The most distinctive feature of this site is an exposed isoleucine on the target, a greasy patch that five residues of the starting binder touch at once. The target is the Pcc1-like subunit of the KEOPS complex, a tRNA-modifying assembly, from Thermoplasmata; the sequence shown may be one domain of it. The binder is a nanobody. Every structure here, and every call of stronger, weaker or unchanged binding, is computed and not measured.

Target sequence: MQAIFNLKFKSKEQAEIILKALSPEINKYIPKTKIEITQKEEDIILSITSSQISSLRAACNSYLRWIYTAISVSEIQQ

Starting nanobody: QVQLVESGGGLVQAGGSLRLSCAASRRSSGLKAMAWFRQAPGKEREFVAKIYLKRDIRTYGDSVKGRFTISRDNAEYLVYLQMDSLKPEDTAVYYCAAIRRNYLGTSERYFDYWGQGTQVTVSS

Structure prediction before any mutation:
Amino acid sequence: MQAIFNLKFKSKEQAEIILKALSPEINKYIPKTKIEITQKEEDIILSITSSQISSLRAACNSYLRWIYTAISVSEIQQ
Amino acid sequence: QVQLVESGGGLVQAGGSLRLSCAASRRSSGLKAMAWFRQAPGKEREFVAKIYLKRDIRTYGDSVKGRFTISRDNAEYLVYLQMDSLKPEDTAVYYCAAIRRNYLGTSERYFDYWGQGTQVTVSS
């Protein structure tokens, strides 16, 4: 089971700020889940794969919530 | 200190495959991720791929996605880069790098440890 998110940011610099701000989420262990990230300038493809629907839902919720928070913080600190 | 040793470079024809290895020697405990970068003549160093050692989290540069696969040995001291469908533009020195902290980005400045590099040459 897989979820794919295509994230388009305002710039390459914003995308790097968001990825750096997401780095603490790595500490959240979600069993049987694979994370794949592809970066092309301001575009980030986030692919989440899990064998369990509950793990897939948890991972999606965690990463998207954190991305929203990081965007909000980066715009204030600009 | 951590020493990184690359191997597996060489000459290969376009469309071919090559597998690079990176061994982290000595005090490799505490590493969070290992990555591959490459530098072609006259170009800036480019991020290729990264893998976390205790999480299944992988990052690829757009130019190699779908052709290159990063993996690790369960013994935790070896990382591999499987390079398929090689093109002449993949010709570069490939560097292994490592970091002791969580980092989801691809900027080389956050990687603390570097190997000496291995040459990959893809001929047409």

Numbering runs sequentially along each chain, not by an antibody scheme. The isoleucine is the target's Ile26. In the starting model, the binder's Tyr52, Arg55 and Ile57 (CDR2) and Asn102 and Leu104 (CDR3) all pack on it. Leu104 also reaches the target's Leu19, Leu22 and Ser23, while Tyr103 and Tyr110 lie on the target's Lys20. Along the other edge, binder residues 56 to 60 pair backbone to backbone with the target strand around Ile35, Ile37 and Gln39. This design is the first baseline, and each variant is compared with the best design so far.

The first variant carries Asn102→Asp and Leu104→Phe, both in CDR3, and is likely a much poorer binder than the baseline, by prediction. In the baseline, Asn102 hydrogen-bonds to the target's Asn27, and Leu104 fills the greasy patch while its backbone hydrogen-bonds to Ser23. The model finds no trustworthy placement for either new residue. Phenylalanine may simply be too large for leucine's place, though the aspartate could equally be at fault. Both edits are dropped.

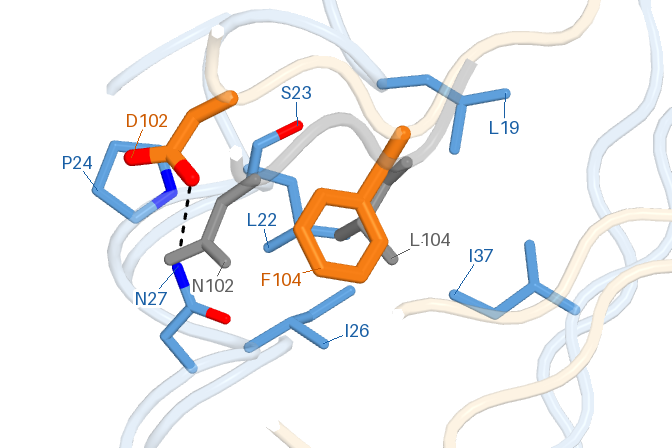
Close-up of Leu104→Phe and Asn102→Asp near the target's Leu22, Ser23, Ile26 and Asn27, with the old side chains gray, the new ones orange and the target's residues blue. The close-ups each come from a single predicted structure, whose polar contacts are dashed; the text follows the consensus of the predictions, so the two can differ.

The second variant combines Tyr52→Ser and Arg55→Ile in CDR2 with Ser107→Asn in CDR3. Its predicted annotation: strongly affinity-reducing. Tyr52 packs on the target's Ile26; Arg55 packs on Ile26 and Tyr29, and its side chain hydrogen-bonds to the backbone of Ile26. Ser107 has no lasting contact. The new residues cannot be placed reliably. One plausible cost is that isoleucine, being nonpolar, cannot replace arginine's hydrogen bond. The baseline stands.

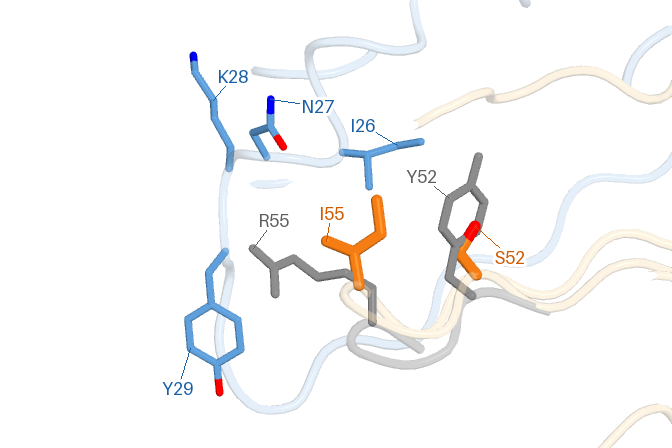
Close-up of Arg55→Ile and Tyr52→Ser, laid onto the earlier design's pose, with the target's Ile26, Asn27, Lys28 and Tyr29.

Next come Tyr103→Asp and Ser107→Arg, both in CDR3. Summed up in a word, the predicted result is: better. Tyr103 only packs on the target's Lys20, whereas Asp103 packs there and adds a salt bridge. Ser107 touches nothing steadily, whereas Arg107 packs on the target's Glu16 and forms a salt bridge with it. Opposite charges now face each other at two points, which probably helps, though the two edits are not separated. Elsewhere, Tyr52 and Ile57 move from Ile26 to the target's Pro24, Arg55 loses its hydrogen bond to the Ile26 backbone, and the binder's Lys32 pairs with the target's Glu25. This variant becomes the baseline.

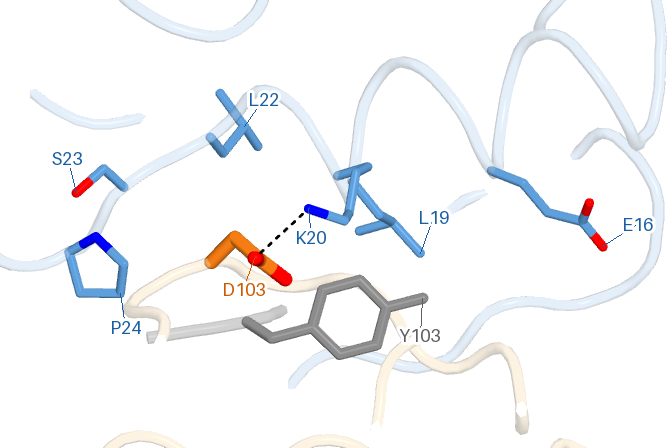
Close-up of Tyr103→Asp with the target's Glu16, Leu19, Lys20 and Ser23.

With Ile57→Phe in CDR2 and Tyr110→Asp in CDR3, the binder is expected to show a large loss in affinity relative to the baseline. Ile57 packs on the target's Pro24 and Ile35, and Tyr110 on Lys20. Neither replacement settles into a dependable position. An aspartate near Lys20 looks reasonable on charge alone, so the contacts do not explain the result; the greater size of phenylalanine is one possible cause. The edits are not kept.

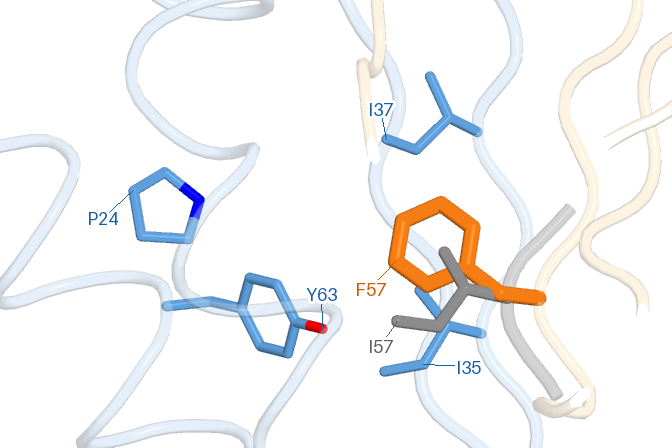
Close-up of Ile57→Phe with the target's Pro24, Ile35, Ile37 and Tyr63.

For the pair Tyr52→Arg (CDR2) and Asp103→Ser (CDR3), there is reason to expect much weaker binding to the target, according to the model. Tyr52 packs on the target's Pro24, and Asp103 holds its salt bridge with Lys20. The variant has no reliable interface to compare. Serine carries no charge, so it cannot pair with Lys20 as aspartate does, which may account for part of the loss. The baseline is unchanged.

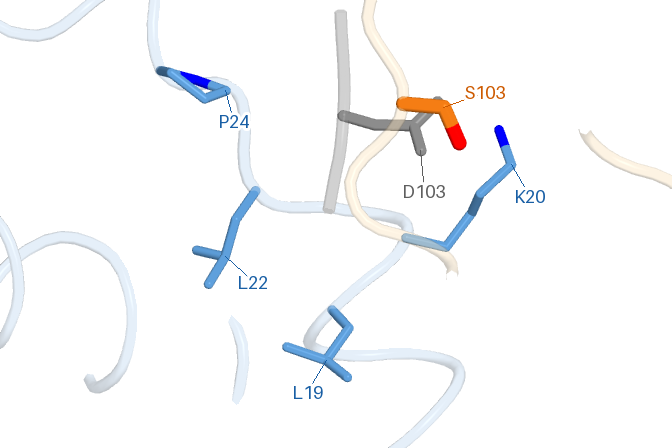
Close-up of Asp103→Ser, laid onto the earlier design's pose, with the target's Leu19, Lys20, Leu22 and Pro24.

Tyr52→Leu in CDR2 and Gly105→Leu in CDR3 together seem to enhance predicted affinity. Leu52 gives up the packing on Pro24 and only grazes the target's Asn27. Leu105 packs on Lys20, where glycine made only slight contact, so a side chain now covers the lysine, a likely benefit. The whole binder also shifts: Ile57 returns to Ile26, Arg55 packs on Asn27, and Asn102 gains a backbone hydrogen bond to Asn27. In exchange, the Lys32 salt bridge with Glu25 and the contacts of Asp56 with Lys34 and Ile35 are lost. Which edit matters more is unresolved, and both are carried forward.

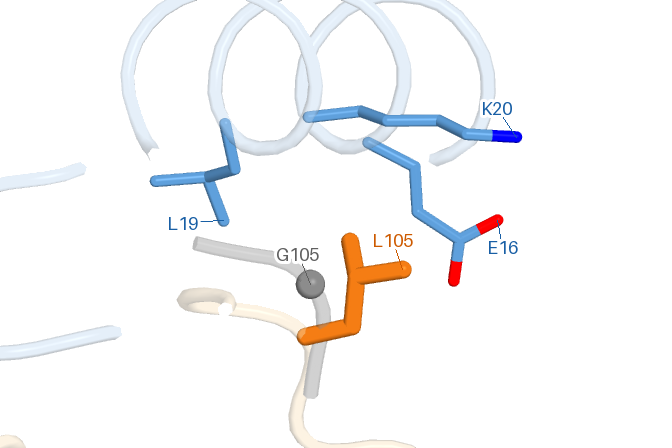
Close-up of Gly105→Leu with the target's Glu16, Leu19 and Lys20.

The variant with Leu52→Pro in CDR2 and Leu104→Phe and Leu105→Gly in CDR3 is likely a far poorer binder than the baseline, as modelled. Leu104 now packs on the target's Leu19, Leu22, Ser23, Ile26 and Ile37, and Leu105 covers Lys20; Leu52 contributes little. None of the three new residues can be located with confidence. Glycine has no side chain to lay over Lys20, a probable but not isolated cost. All three edits are discarded.

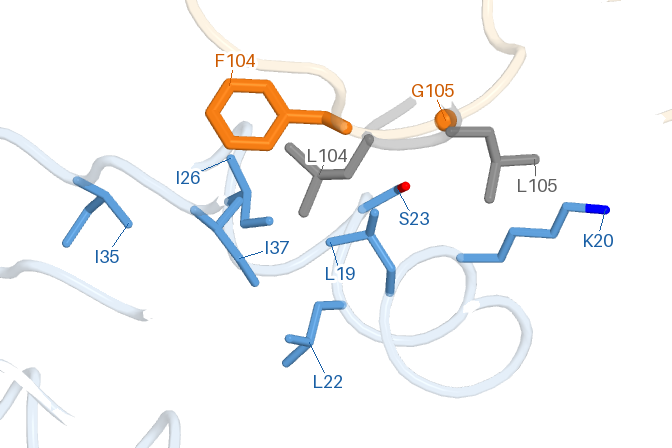
Close-up of Leu104→Phe and Leu105→Gly with the target's Lys20, Leu22, Ser23, Ile26 and Ile37.

Two CDR3 edits follow, Arg107→Phe and Tyr110→Trp. Predicted annotation: strongly affinity-reducing. Both residues work on the target's Glu16, Arg107 through packing and a salt bridge, Tyr110 through packing and a hydrogen bond. The replacements have no dependable modelled contacts. Phenylalanine is uncharged and cannot answer the glutamate's negative charge, which may be a large part of the problem. The baseline remains.

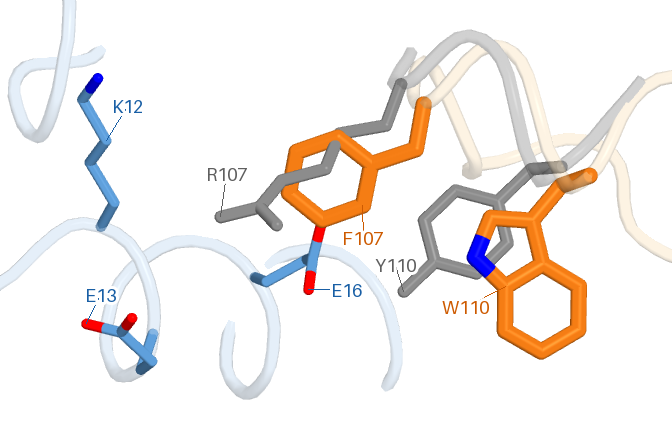
Close-up of Arg107→Phe and Tyr110→Trp, laid onto the earlier design's pose, with the target's Lys12, Glu13 and Glu16.

Asp56→Tyr and Ile57→Thr in CDR2 join Leu104→His in CDR3. In a word, the prediction is: worse, and by a wide margin. Asp56 makes only glancing contact with the target's Ile35, but Ile57 packs on Ile26 and Ile35, and Leu104 sits in the greasy patch. The altered residues find no firm position. Histidine and threonine are more polar than the residues they replace, a likely mismatch with these nonpolar neighbors. The variant is set aside.

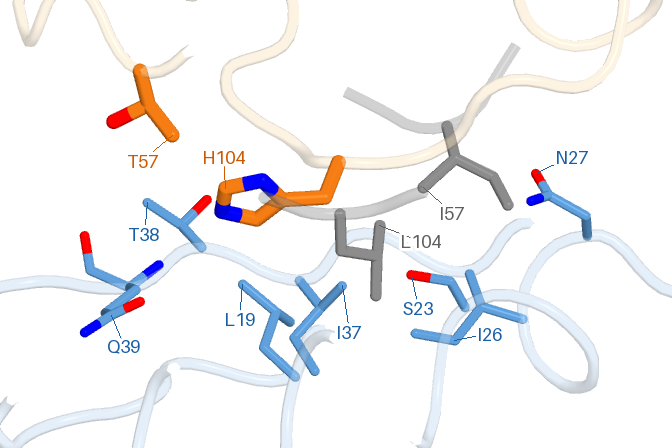
Close-up of Leu104→His and Ile57→Thr with the target's Leu19, Ser23, Ile26 and Ile37.

After Arg55→Trp and Arg58→Leu, both in CDR2, the binder is predicted to show a heavy loss in affinity relative to the baseline. Arg55 packs on the target's Asn27 and Tyr29, and its side chain hydrogen-bonds to the backbone of Lys28. Arg58 contacts Ile35 and Ile37 through its backbone, so the modelled contacts offer no clear reason why its side chain should matter. Tryptophan brings bulk but no positive charge to position 55, which may suit this polar loop less well. Neither edit is retained.

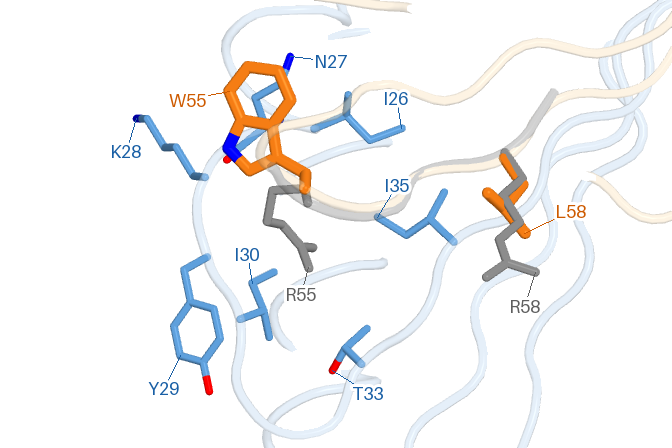
Close-up of Arg55→Trp and Arg58→Leu, laid onto the earlier design's pose, with the target's Asn27, Lys28, Tyr29 and Ile35.

Thr59→Ile in CDR2 comes with Arg100→Asn and Asn102→Ser in CDR3, and the model gives reason to expect stronger binding. Ile59 packs on the target's Ile37 and Gln39, as threonine does, but offers a more nonpolar surface to Ile37, a plausible gain. Ser102 keeps both hydrogen bonds to Asn27 with a smaller side chain. Residue 100 makes no steady contact before or after. Arg55 additionally packs on Lys28, while Arg107 keeps its salt bridge with Glu16 but not its packing. The contributions cannot be separated, and the three edits together form the new baseline.

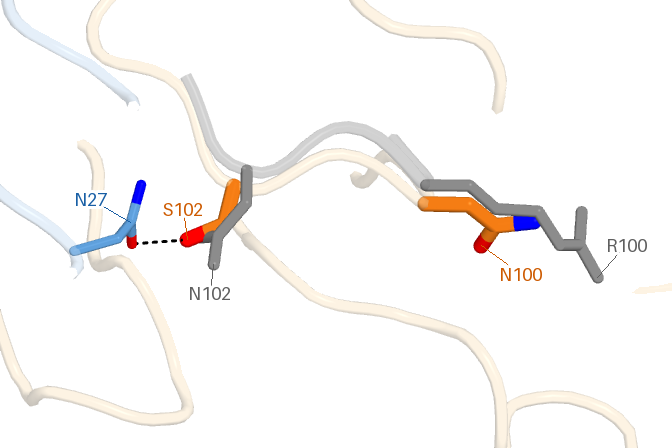
Close-up of Asn102→Ser and Arg100→Asn with the target's Asn27.

Arg55→Ile in CDR2 and Arg107→Gly in CDR3 seem to diminish predicted affinity severely. Here the new contacts can be read. Ile55 still packs on the target's Ile26, Asn27 and Tyr29, but arginine's hydrogen bonds to the backbones of Ile26 and Lys28 are gone. Gly107 leaves Glu16 without its salt bridge from this position. Ser102 also loses its backbone hydrogen bond to Asn27, and Leu104 its packing on Ser23. The loss of two polar, positively charged side chains probably outweighs the packing that survives. The baseline is kept.

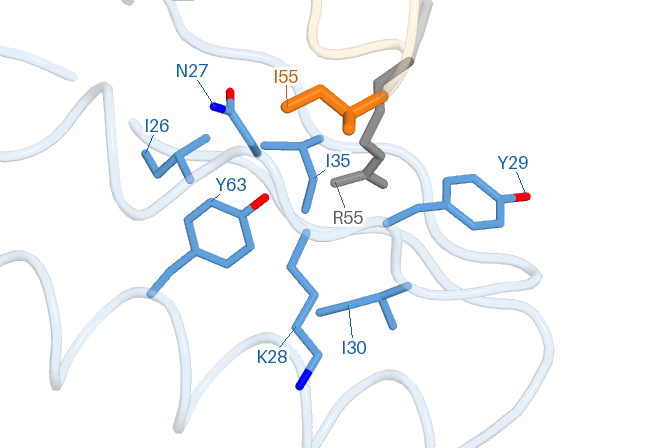
Close-up of Arg55→Ile with the target's Ile26, Asn27, Lys28 and Tyr29.

A variant with Ile57→Phe in CDR2 and Thr106→Leu in CDR3 is likely a much poorer binder than the baseline, on the model's evidence. Ile57 packs on the target's Ile26 and Ile35; Thr106 packs on Gln39 and hydrogen-bonds to it. No sound placement emerges for the new pair. Leucine's side chain cannot form hydrogen bonds, so the polar Gln39 may lose a partner. Both edits are rejected.

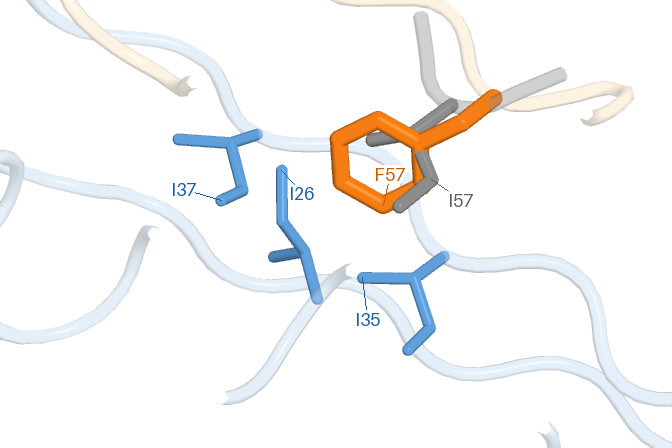
Close-up of Ile57→Phe with the target's Ile26, Ile35 and Ile37.

Ile57→Phe and Ile59→Thr in CDR2 are then combined with Leu104→Ile in CDR3. The predicted annotation is affinity-reducing, to a large degree. The baseline residues pack on Ile26 and Ile35, on Ile37 and Gln39, and across the greasy patch, respectively. The model cannot settle where their replacements go. Isoleucine is as nonpolar as leucine, so polarity does not explain that edit; a difference in side-chain shape might. The baseline is untouched.

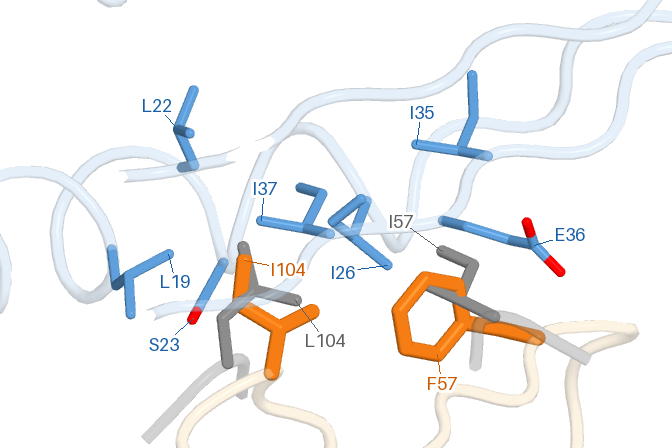
Close-up of Leu104→Ile and Ile57→Phe with the target's Leu22, Ser23, Ile26, Ile35 and Ile37.

Leu52→Phe and Ile59→Thr in CDR2 accompany Arg107→Ser in CDR3. The one-word prediction is: worse. Phe52 gains packing on the target's Pro24, Thr59 keeps Ile37 but loses Gln39, and Ser107 has no steady contact where arginine paired with Glu16. Ile57 comes away from Ile26. Ser102 gains contacts with Ser23 and Glu25, and Arg55 trades its packing on Asn27 and Lys28 for a hydrogen bond to the Asn27 backbone. The missing charge pair at Glu16 is a likely contributor. The edits are not adopted.

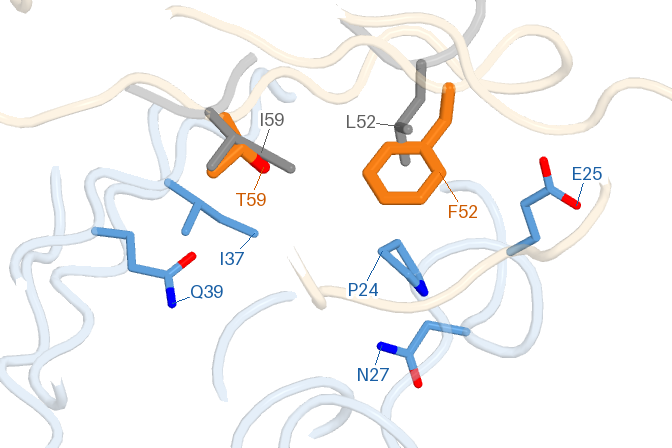
Close-up of Ile59→Thr and Leu52→Phe with the target's Pro24, Asn27, Ile37 and Gln39.

After Ser102→Asn and Leu104→Phe, both in CDR3, the binder is expected to show a large loss in affinity relative to the baseline. Asn102 trades both hydrogen bonds to the target's Asn27 for packing on Pro24. Phe104 keeps Leu22 and Ile37 and adds Pro24, but leaves Leu19, Ser23 and Ile26. Ile57 also drops Ile26, although Leu105 and Tyr110 gain contacts with Leu19 and Lys20. The bulkier phenylalanine probably fits the patch less well than leucine. The baseline holds.

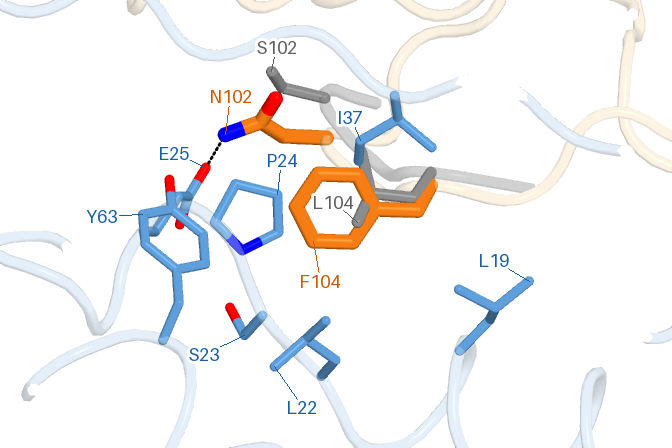
Close-up of Leu104→Phe and Ser102→Asn with the target's Leu19, Leu22, Ser23, Pro24 and Ile37.

With Arg55→Lys in CDR2 and Ser102→Tyr in CDR3, there is reason to expect binding to become far weaker, again by prediction. Lys55 keeps the positive charge but makes only one hydrogen bond, to the backbone of the target's Asn27, and loses arginine's packing. Tyr102 gives up both hydrogen bonds to Asn27 and merely brushes Pro24. Leu104 also lets go of Ser23. Tyrosine is much larger than serine and may crowd this spot. The edits are dropped.

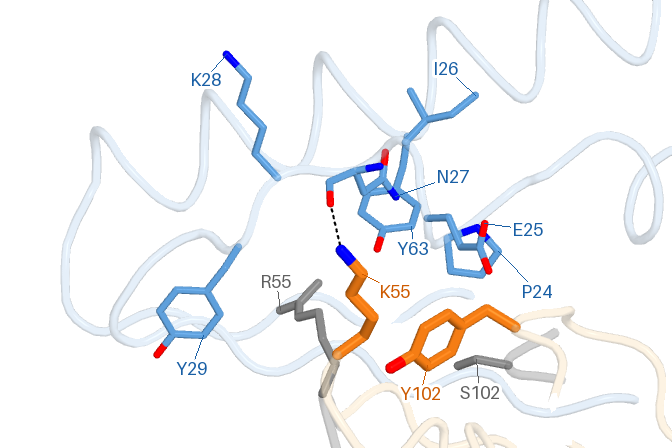
Close-up of Arg55→Lys and Ser102→Tyr with the target's Pro24, Ile26, Asn27, Lys28 and Tyr29.

The best design overall is therefore the one that pairs Ile59, Asn100 and Ser102 with the earlier Leu52, Asp103, Leu105 and Arg107. It is predicted to bind far better than the starting nanobody.

Final nanobody: QVQLVESGGGLVQAGGSLRLSCAASRRSSGLKAMAWFRQAPGKEREFVAKILLKRDIRIYGDSVKGRFTISRDNAEYLVYLQMDSLKPEDTAVYYCAAINRSDLLTRERYFDYWGQGTQVTVSS

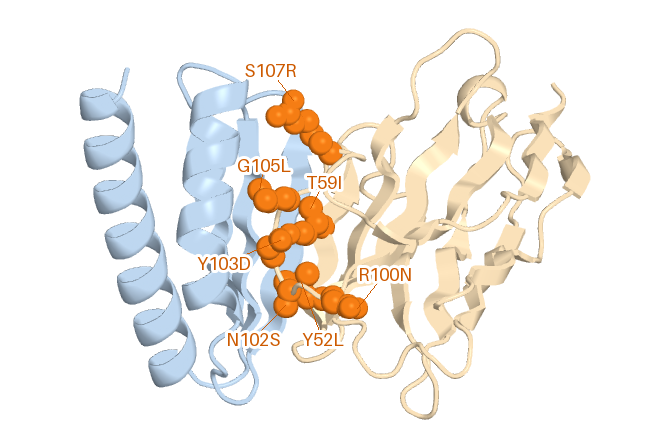
The whole final complex, with the target pale blue, the binder pale orange, and the side chains that differ from the start as orange spheres.

What the predictions favor is a binder that matches each part of this target in kind. The greasy patch around the target's Leu19, Leu22, Ile26 and Ile37 favors leucine at position 104; phenylalanine, histidine and isoleucine all fare worse there, though always alongside other edits. Isoleucine suits position 57 better than phenylalanine or threonine, with the same caution, and at position 59 it appears in the best design. The loop from Ile26 to Tyr29 favors arginine at 55, where isoleucine, tryptophan and lysine all come in losing variants. A small hydrogen-bonding residue, serine, serves Asn27 at 102. Glu16 favors positive charge: Arg107 and Arg109 both form salt bridges with it in the final model, and Tyr110 adds a hydrogen bond. Lys20 favors cover from Leu105; Asp103 pairs with it when first introduced, but that contact is absent from the final interface, so its lasting value is less certain. Thr106 hydrogen-bonds to Gln39, and the backbone pairing of residues 58, 60 and 62 with the target's strand is worth preserving. The changes to avoid are extra bulk or polarity in the greasy patch, loss of the arginine at 55, and uncharged residues opposite Glu16.